Designing a nanobody against a rhodanese domain-containing protein

The nanobody covers a largely helical surface of a rhodanese domain-containing protein from Pedobacter antarcticus, where a hydrophobic patch is bordered by polar and charged side chains and the N-terminal loop. All structures and binding effects here are computed, not measured, and may be mistaken.

Target sequence: MDAPEISPADFLLIKDNPSYLVIDVREPGEMPEAKGFPFVKIPLSELQRSIPFLLQNQVILFCHAGVRSLIAAEILKEAYPNKSFFSLKGGILRLPSL

Starting nanobody sequence: QVQLQESGGGLVQPGGSLRLSCAASGSTLSRNAMGWYRQAPGKQREPVAISLFNGRIYYAEPVKGRFTISRDNAQNKVYLQMNSLKPEDTAVYYCWLFEVRRFVESWGQGTQVTVSS

Structure prediction before any mutation:
């Protein structure tokens, strides 16, 4: 069964929609810096140790290349089975400069 | 410390098949992800296929329908069946393991796959 993803194109259409929470799960200091959309930073190392409180019902997670955010999405789905979690396919590397 | 050893690479004609194997040595008892990345000349290393801790499987778009990842948890092995190979699949393929609890990545040394006439 495939893990839920959002394409870069679809992400760009919704990135500023306040109904979605965007989470950067990269560790501190990773490049490139994420810019051009609202997001919160919750490193995967922290997320796996303590599940954050989430208000939004739709959540998009991203990392560098799109693999760590898959792991984060599955961890969060276990804690919040009634919410939707999507990993940005290909990570921040696939986003155009913003 | 987990050690990863790949095998099964080689030279194959377009349309052919190869099966890559990766053996993990050491303890990987709880949540982990295992899979394959590849790096073509002049390109960045990219994910190919990932088997997550809950049984969900992830494929990069260019390989969907052609590649199949599977695991043998009893032997701590992961496999990549590569069918309908194309020249653009030519790369060094790396086994990858991520231990969620320890927050540690492990990489194999890589195995060359060359798809050419």
């Amino acid at each position: 069964m495939d893990a839920p993803e959002i394409s870069p194109a679809d992400f760009l259409l919704i990135k500023d929609n306040p109904s979605y929470l965007v989470i950067d799960v990269r560790e501190p200091g990773e490049m490139p810096e994420a810019k051009g959309f609202p997001f919160v930073k919750i490193p995967l190392s922290e997320l796996q140790r303590s599940i954050p409180f989430l208000l939004q019902n739709q959540v998009i997670l991203f990392c560098h290349a799109g693999v760590r955010s898959l792991i984060a999405a599955e961890i969060l789905k276990e804690a919040y089975p009634n919410k939707s979690f999507f990993s940005l396919k290909g990570g921040i590397l696939r986003l155009p400069s913003l | 410390q987990v050690q990863l050893q790949e095998s099964g690479g080689g030279l194959v004609q377009p349309g052919g098949s190869l099966r890559l194997s990766c053996a993990a040595s050491g303890s990987t008892l709880s949540r982990n992800a295992m899979g394959w990345y590849r790096q073509a000349p002049g390109k960045q290393r990219e994910p190919v296929a990932i088997s997550l801790f809950n049984g969900r499987i992830y494929y990069a778009e260019p390989v969907k329908g052609r590649f199949t990842i599977s695991r043998d948890n009893a032997q701590n092995k992961v496999y990549l069946q590569m069918n309908s190979l194309k020249p653009e699949d030519t790369a060094v393929y790396y086994c990858w393991l991520f231990e969620v609890r320890r927050f540690v990545e492990s990489w194999g040394q890589g195995t060359q796959v060359t798809v050419s006439s």

Residues are numbered sequentially along each chain, not by an antibody scheme. The target's patch comprises Leu44, Val67, Leu70, Ile71 and Ile75, with Gln48, Glu74 and Glu78 nearby. The binder meets it mainly through CDR2 and CDR3. Each candidate is made from and compared with the working design, the best so far, which is initially the starting nanobody.

1. What does V100L, a slightly longer side chain in CDR3, do? Result: Predicted binding is much weaker. The binder's Val100 hydrogen-bonds through its backbone to target Gln48, whereas the leucine candidate has no reliable modelled placement. Leucine has the same backbone groups, so that contact does not explain the loss.

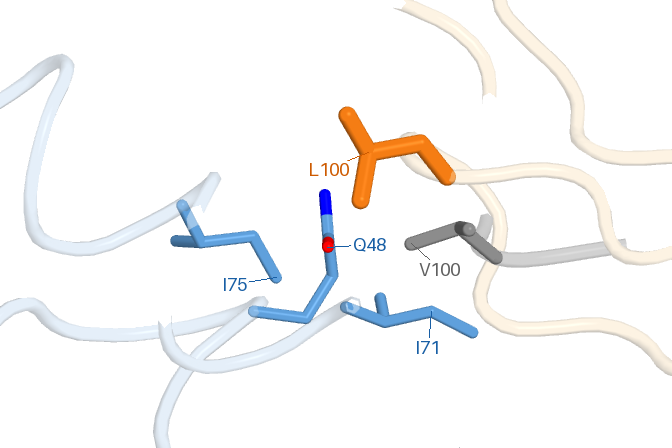
V100L is shown with the old side chain gray, the new one orange, and target Gln48, Ile71 and Ile75 blue. Here and below, any dashes link polar atoms that lie close in one sampled model; the text goes by what most predictions agree on, which may be fewer bonds.

2. How does W96Y, an exchange of aromatics in CDR3, fare? Result: It is predicted to be strongly deleterious. The binder's Trp96 rests against target Val67, and with tyrosine the complex becomes uncertain. A smaller ring may cover this hydrophobic spot less well.

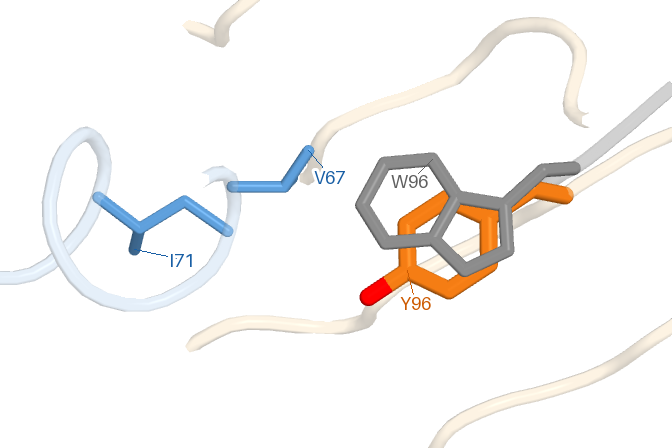
W96Y is shown beside target Val67 and Ile71.

3. What follows when F98Y adds a hydroxyl in CDR3? Result: Predicted affinity is lower. The binder's Phe98 lies against target Leu44 and Ile71. Tyrosine keeps Ile71 and hydrogen-bonds to target Gln48 but leaves Leu44, while binder Phe103 loses target Glu27 and Leu44. New contacts here and elsewhere apparently do not repay the lost packing.

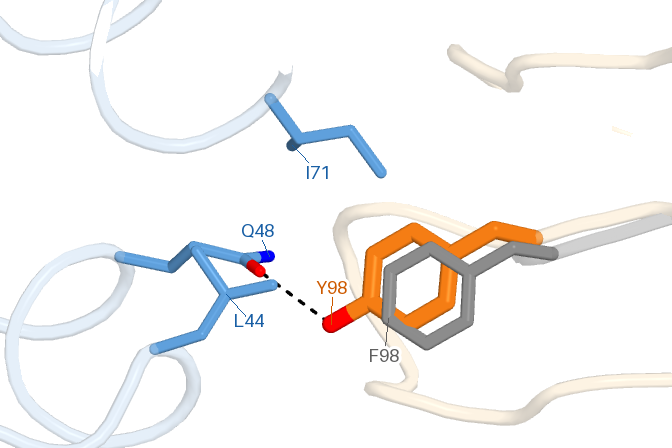
F98Y appears with target Leu44, Gln48 and Ile71.

4. What about W96F, which puts a purely hydrocarbon ring in CDR3? Result: The candidate underperforms badly in silico. The binder's Trp96 contact with target Val67 gives way to an unsettled complex. Since phenylalanine and tyrosine both fall short, tryptophan's size or shape probably matters.

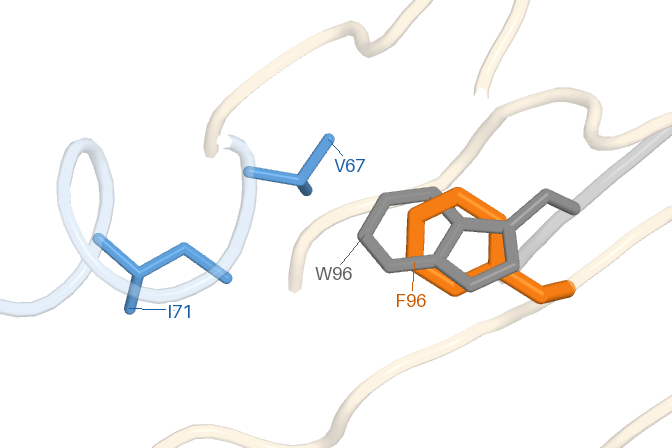
W96F is drawn next to target Val67 and Ile71.

5. How does L52A, which shortens a CDR2 side chain, affect binding? Result: Predicted binding is far weaker. The binder's Leu52 touches target Leu70, and the alanine candidate finds no dependable position. A methyl group may be too short to reach the helix.

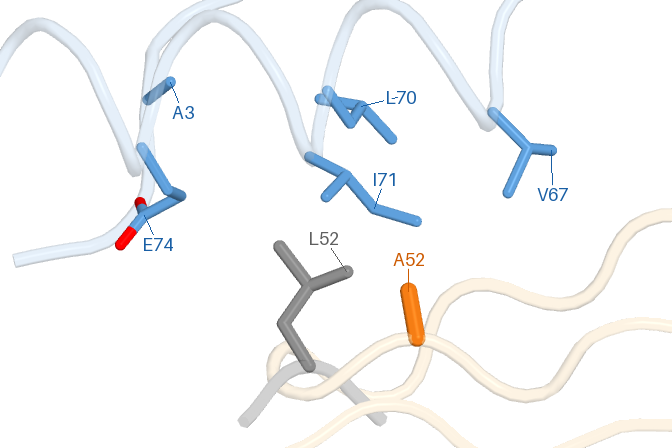
L52A is shown among target Ala3, Val67, Leu70, Ile71 and Glu74.

6. And L52M, which offers a flexible side chain of similar volume? Result: Predicted affinity is again much lower. No convincing arrangement replaces the one in which binder Leu52 meets target Leu70. Methionine is also hydrophobic, which suggests that leucine's branched shape counts.

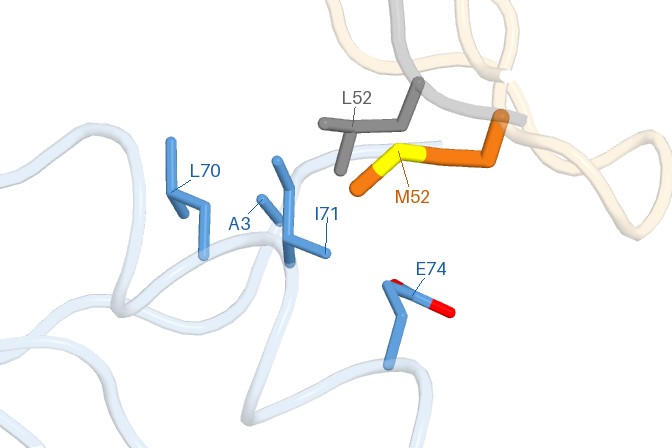
L52M appears with target Ala3, Leu70, Ile71 and Glu74.

7. What happens when I50S, L52M and R56D change CDR2 together? Result: The combination is predicted to be highly deleterious. In the working design, binder Ile50 and Leu52 cover target Val67 and Leu70, while binder Arg56 lies along the target's N-terminus and forms a salt bridge with its Glu74. The candidate cannot be placed reliably. Serine sheds hydrophobic surface and aspartate could repel Glu74, but L52M alone already causes a large loss, so their shares are unknown.

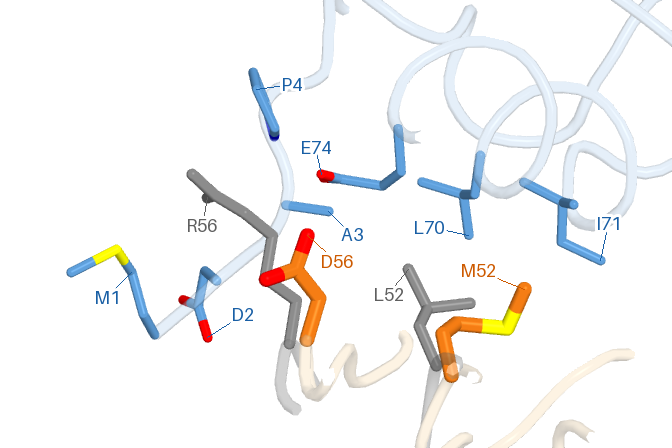
R56D and L52M are overlaid on the earlier design's pose, near target Met1 to Pro4, Leu70, Ile71 and Glu74.

8. What does a much larger side chain, L52W, bring? Result: This candidate underperforms by a wide margin in silico. Binder Leu52 fits against target Leu70, but tryptophan yields no well-defined complex. The large ring may crowd a space suited to leucine.

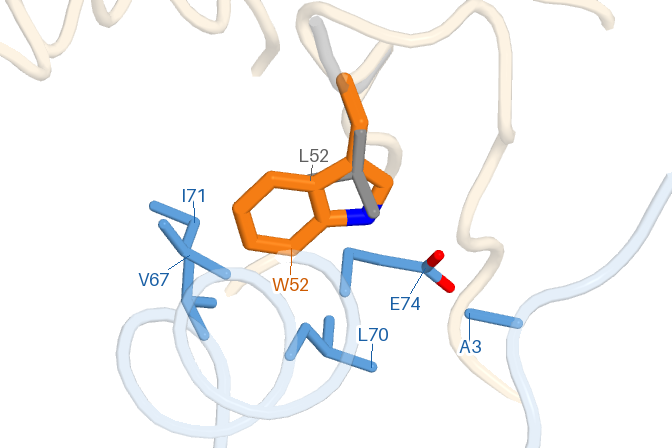
L52W is overlaid on the earlier design's pose, with target Ala3, Val67, Leu70, Ile71 and Glu74.

9. How do L52F, F53V and V100W fare as a set? Result: Predicted binding is much weaker. Beforehand, binder Leu52 meets target Leu70, binder Phe53 covers target Glu74 and Ile75, and binder Val100 bonds through its backbone to target Gln48. Afterward, the binding mode is too uncertain to read. No single replacement can be blamed, and the starting nanobody remains the working design.

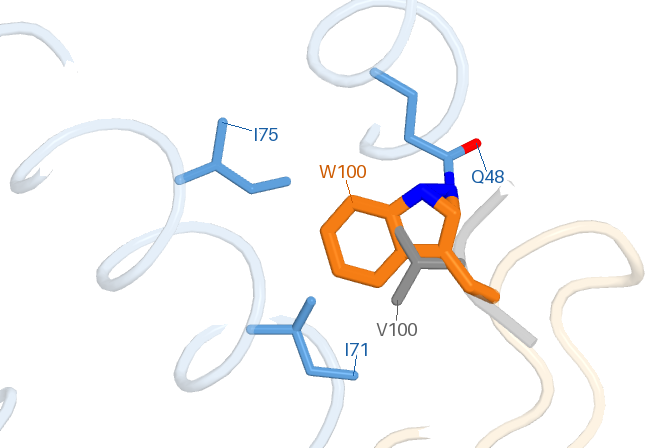
V100W is shown with target Gln48, Ile71 and Ile75.

10. What comes of combining A33S in CDR1 with I57P and Y58W in CDR2? Result: Predicted binding is stronger, and all three enter the working design. Binder Trp58 keeps tyrosine's packing against target Glu5 and Leu70 and adds a hydrogen bond to Glu5. With proline at binder position 57, a backbone hydrogen bond moves from target Met1 to Ala3. Binder Ser33, like alanine, only grazes target Ile71. Elsewhere, packing grows, although binder Arg56 and Tyr59 lose hydrogen bonds. The indole's bond and proline's rigidity may both help, but neither is tested alone.

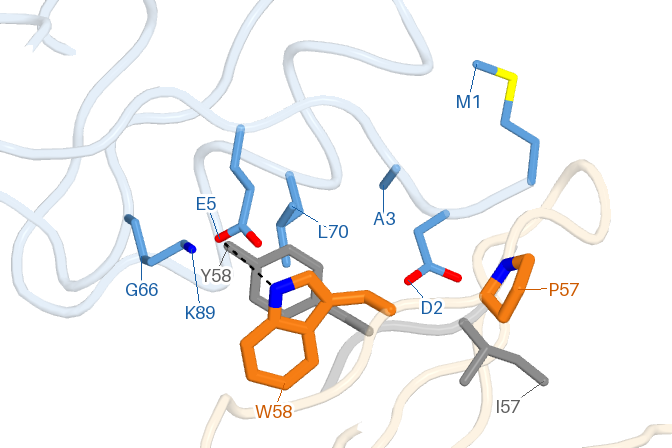
Y58W and I57P are drawn with target residues including Met1, Ala3, Glu5, Leu70 and Lys89.

11. Does R31K, an exchange of positive side chains in CDR1, make a difference? Result: It is predicted to be neutral and is not adopted. Binder Lys31 forms a salt bridge with target Glu78, just as arginine does.

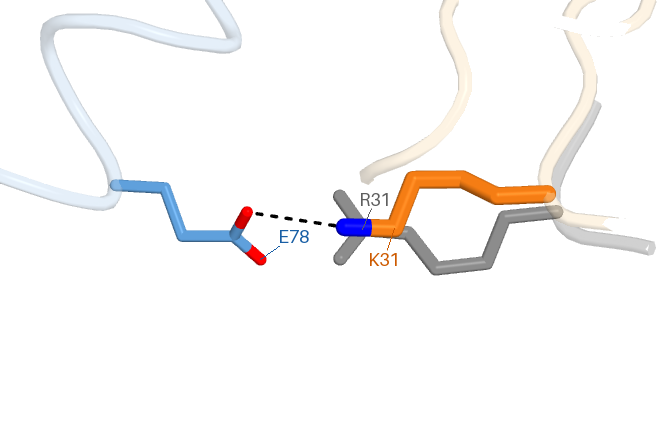
R31K appears opposite target Glu78.

12. What if R31G removes that side chain altogether? Result: Predicted affinity is about the same, and the working design keeps Arg31. Glycine gives up the salt bridge to target Glu78, and some CDR3 packing on target Ile71 and Ile75 also goes. The bridge seems to add little, as is common for charge pairs exposed to water.

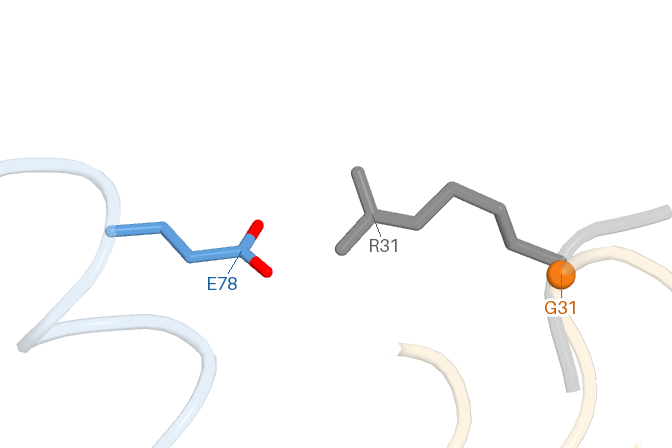
R31G is shown with target Glu78.

13. How does N54T, an exchange of small polar residues in CDR2, turn out? Result: Predicted affinity is much higher, and the replacement is carried forward. Binder Thr54 preserves asparagine's hydrogen bond to target Glu74 while also nestling against Glu74 and Glu78. Binder Leu52 gains target Ile71, though binder Arg56 loses target Pro4. Threonine's branched shape plausibly gives a closer fit to the helix without sacrificing the polar contact.

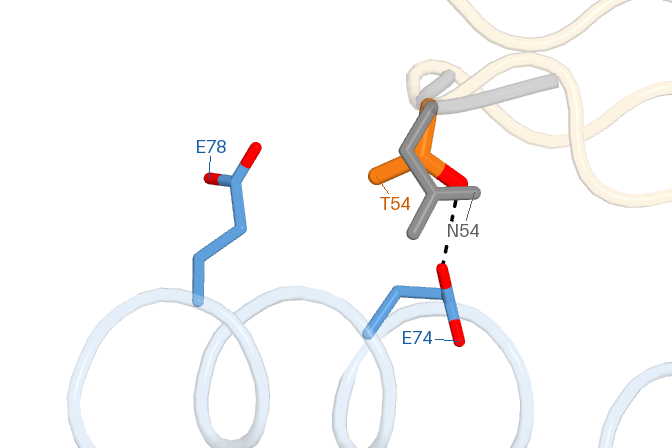
N54T is drawn beside target Glu74 and Glu78.

14. What does V100Y, which adds an aromatic ring to CDR3, do? Result: The candidate underperforms the working design in silico. Binder Val100 by now rests on target Ile75. Tyrosine keeps that contact and reaches target Gln48, but binder Leu52 loses target Ile71. The ring may shift the neighbouring packing, so a wider reach need not mean a better fit.

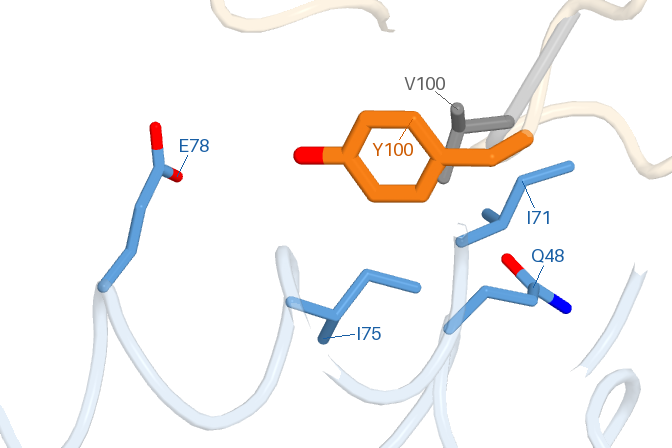
V100Y appears with target Gln48, Ile71, Ile75 and Glu78.

15. How does V100L fare in the current working design? Result: Here it is predicted to be beneficial, and it is kept. Binder Leu100 adds target Gln48 to valine's contact with Ile75. Binder Trp96 loses target Ile71, but Leu52 retains it, unlike in the tyrosine candidate. The same replacement is strongly unfavorable in the starting nanobody, so the intervening changes probably seat the binder in a way that accommodates leucine.

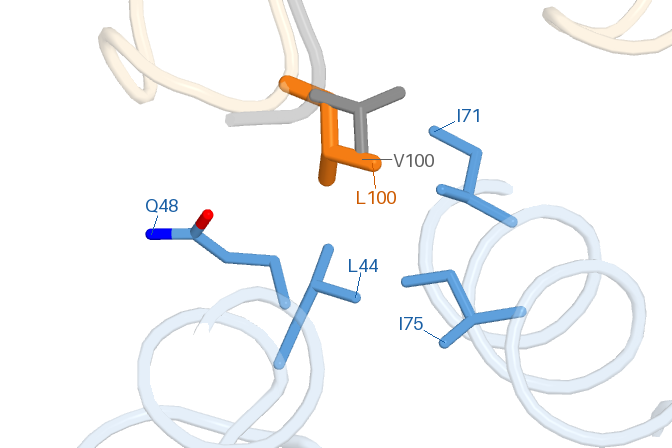
V100L is shown among target Leu44, Gln48, Ile71 and Ile75.

16. What is the effect of R56K, an exchange of positive side chains in CDR2? Result: Predicted binding is weaker, so arginine stays. Binder Lys56 maintains the salt bridge and packing with target Glu74 but lacks arginine's contacts with target Asp2 and Ala3. Binder Tyr59 also loses Asp2. Arginine's longer reach and flat guanidinium group seem to link the helix and the N-terminal loop in a way that charge alone cannot.

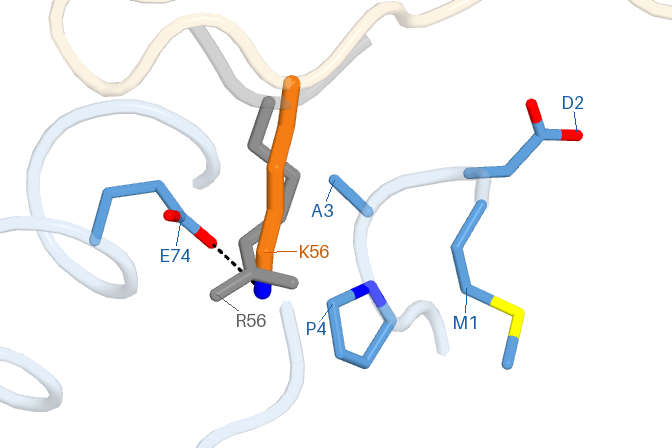
R56K is drawn with target Met1 to Pro4 and Glu74.

The best design overall is candidate 15, which carries A33S, N54T, I57P, Y58W and V100L. Its predicted binding is far stronger than the starting nanobody's, and its interface is modelled with confidence.

Final nanobody sequence: QVQLQESGGGLVQPGGSLRLSCAASGSTLSRNSMGWYRQAPGKQREPVAISLFTGRPWYAEPVKGRFTISRDNAQNKVYLQMNSLKPEDTAVYYCWLFELRRFVESWGQGTQVTVSS

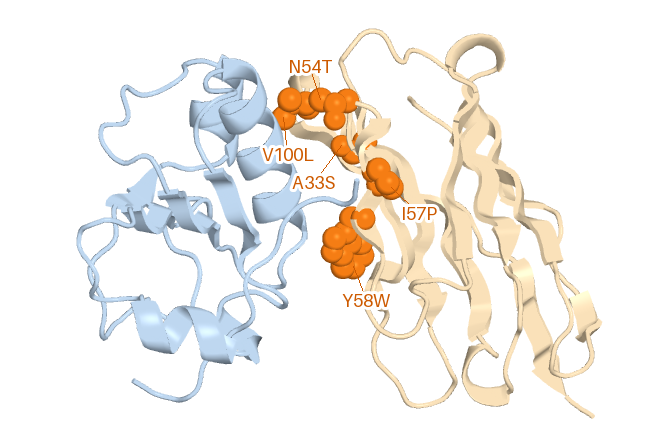
The whole final complex shows the target in pale blue, the binder in pale orange, and side chains that differ from the start as orange spheres.

On this target, the predictions favor closely fitted nonpolar side chains over the hydrophobic patch: binder Leu52 on target Leu70 and Ile71, binder Trp96 on target Val67, and binder Phe98 on target Leu44 and Ile71. The binder's Ile50, Phe53 and Phe103 extend this cover, though none is tested alone. At binder position 100, leucine is favored against target Gln48 and Ile75, but this is seen only with the other adopted replacements present.

Around the patch, the predictions favor residues that combine polar bonds with packing: binder Thr54 and Arg56 at target Glu74 and, as a set with Ser33, binder Pro57 and Trp58 along the target's N-terminal loop. Binder position 31 appears not to need its charge. The binder changes to avoid are shrinking, enlarging or reshaping Leu52, smaller rings at 96, tyrosine at 98 or 100, and lysine in place of Arg56.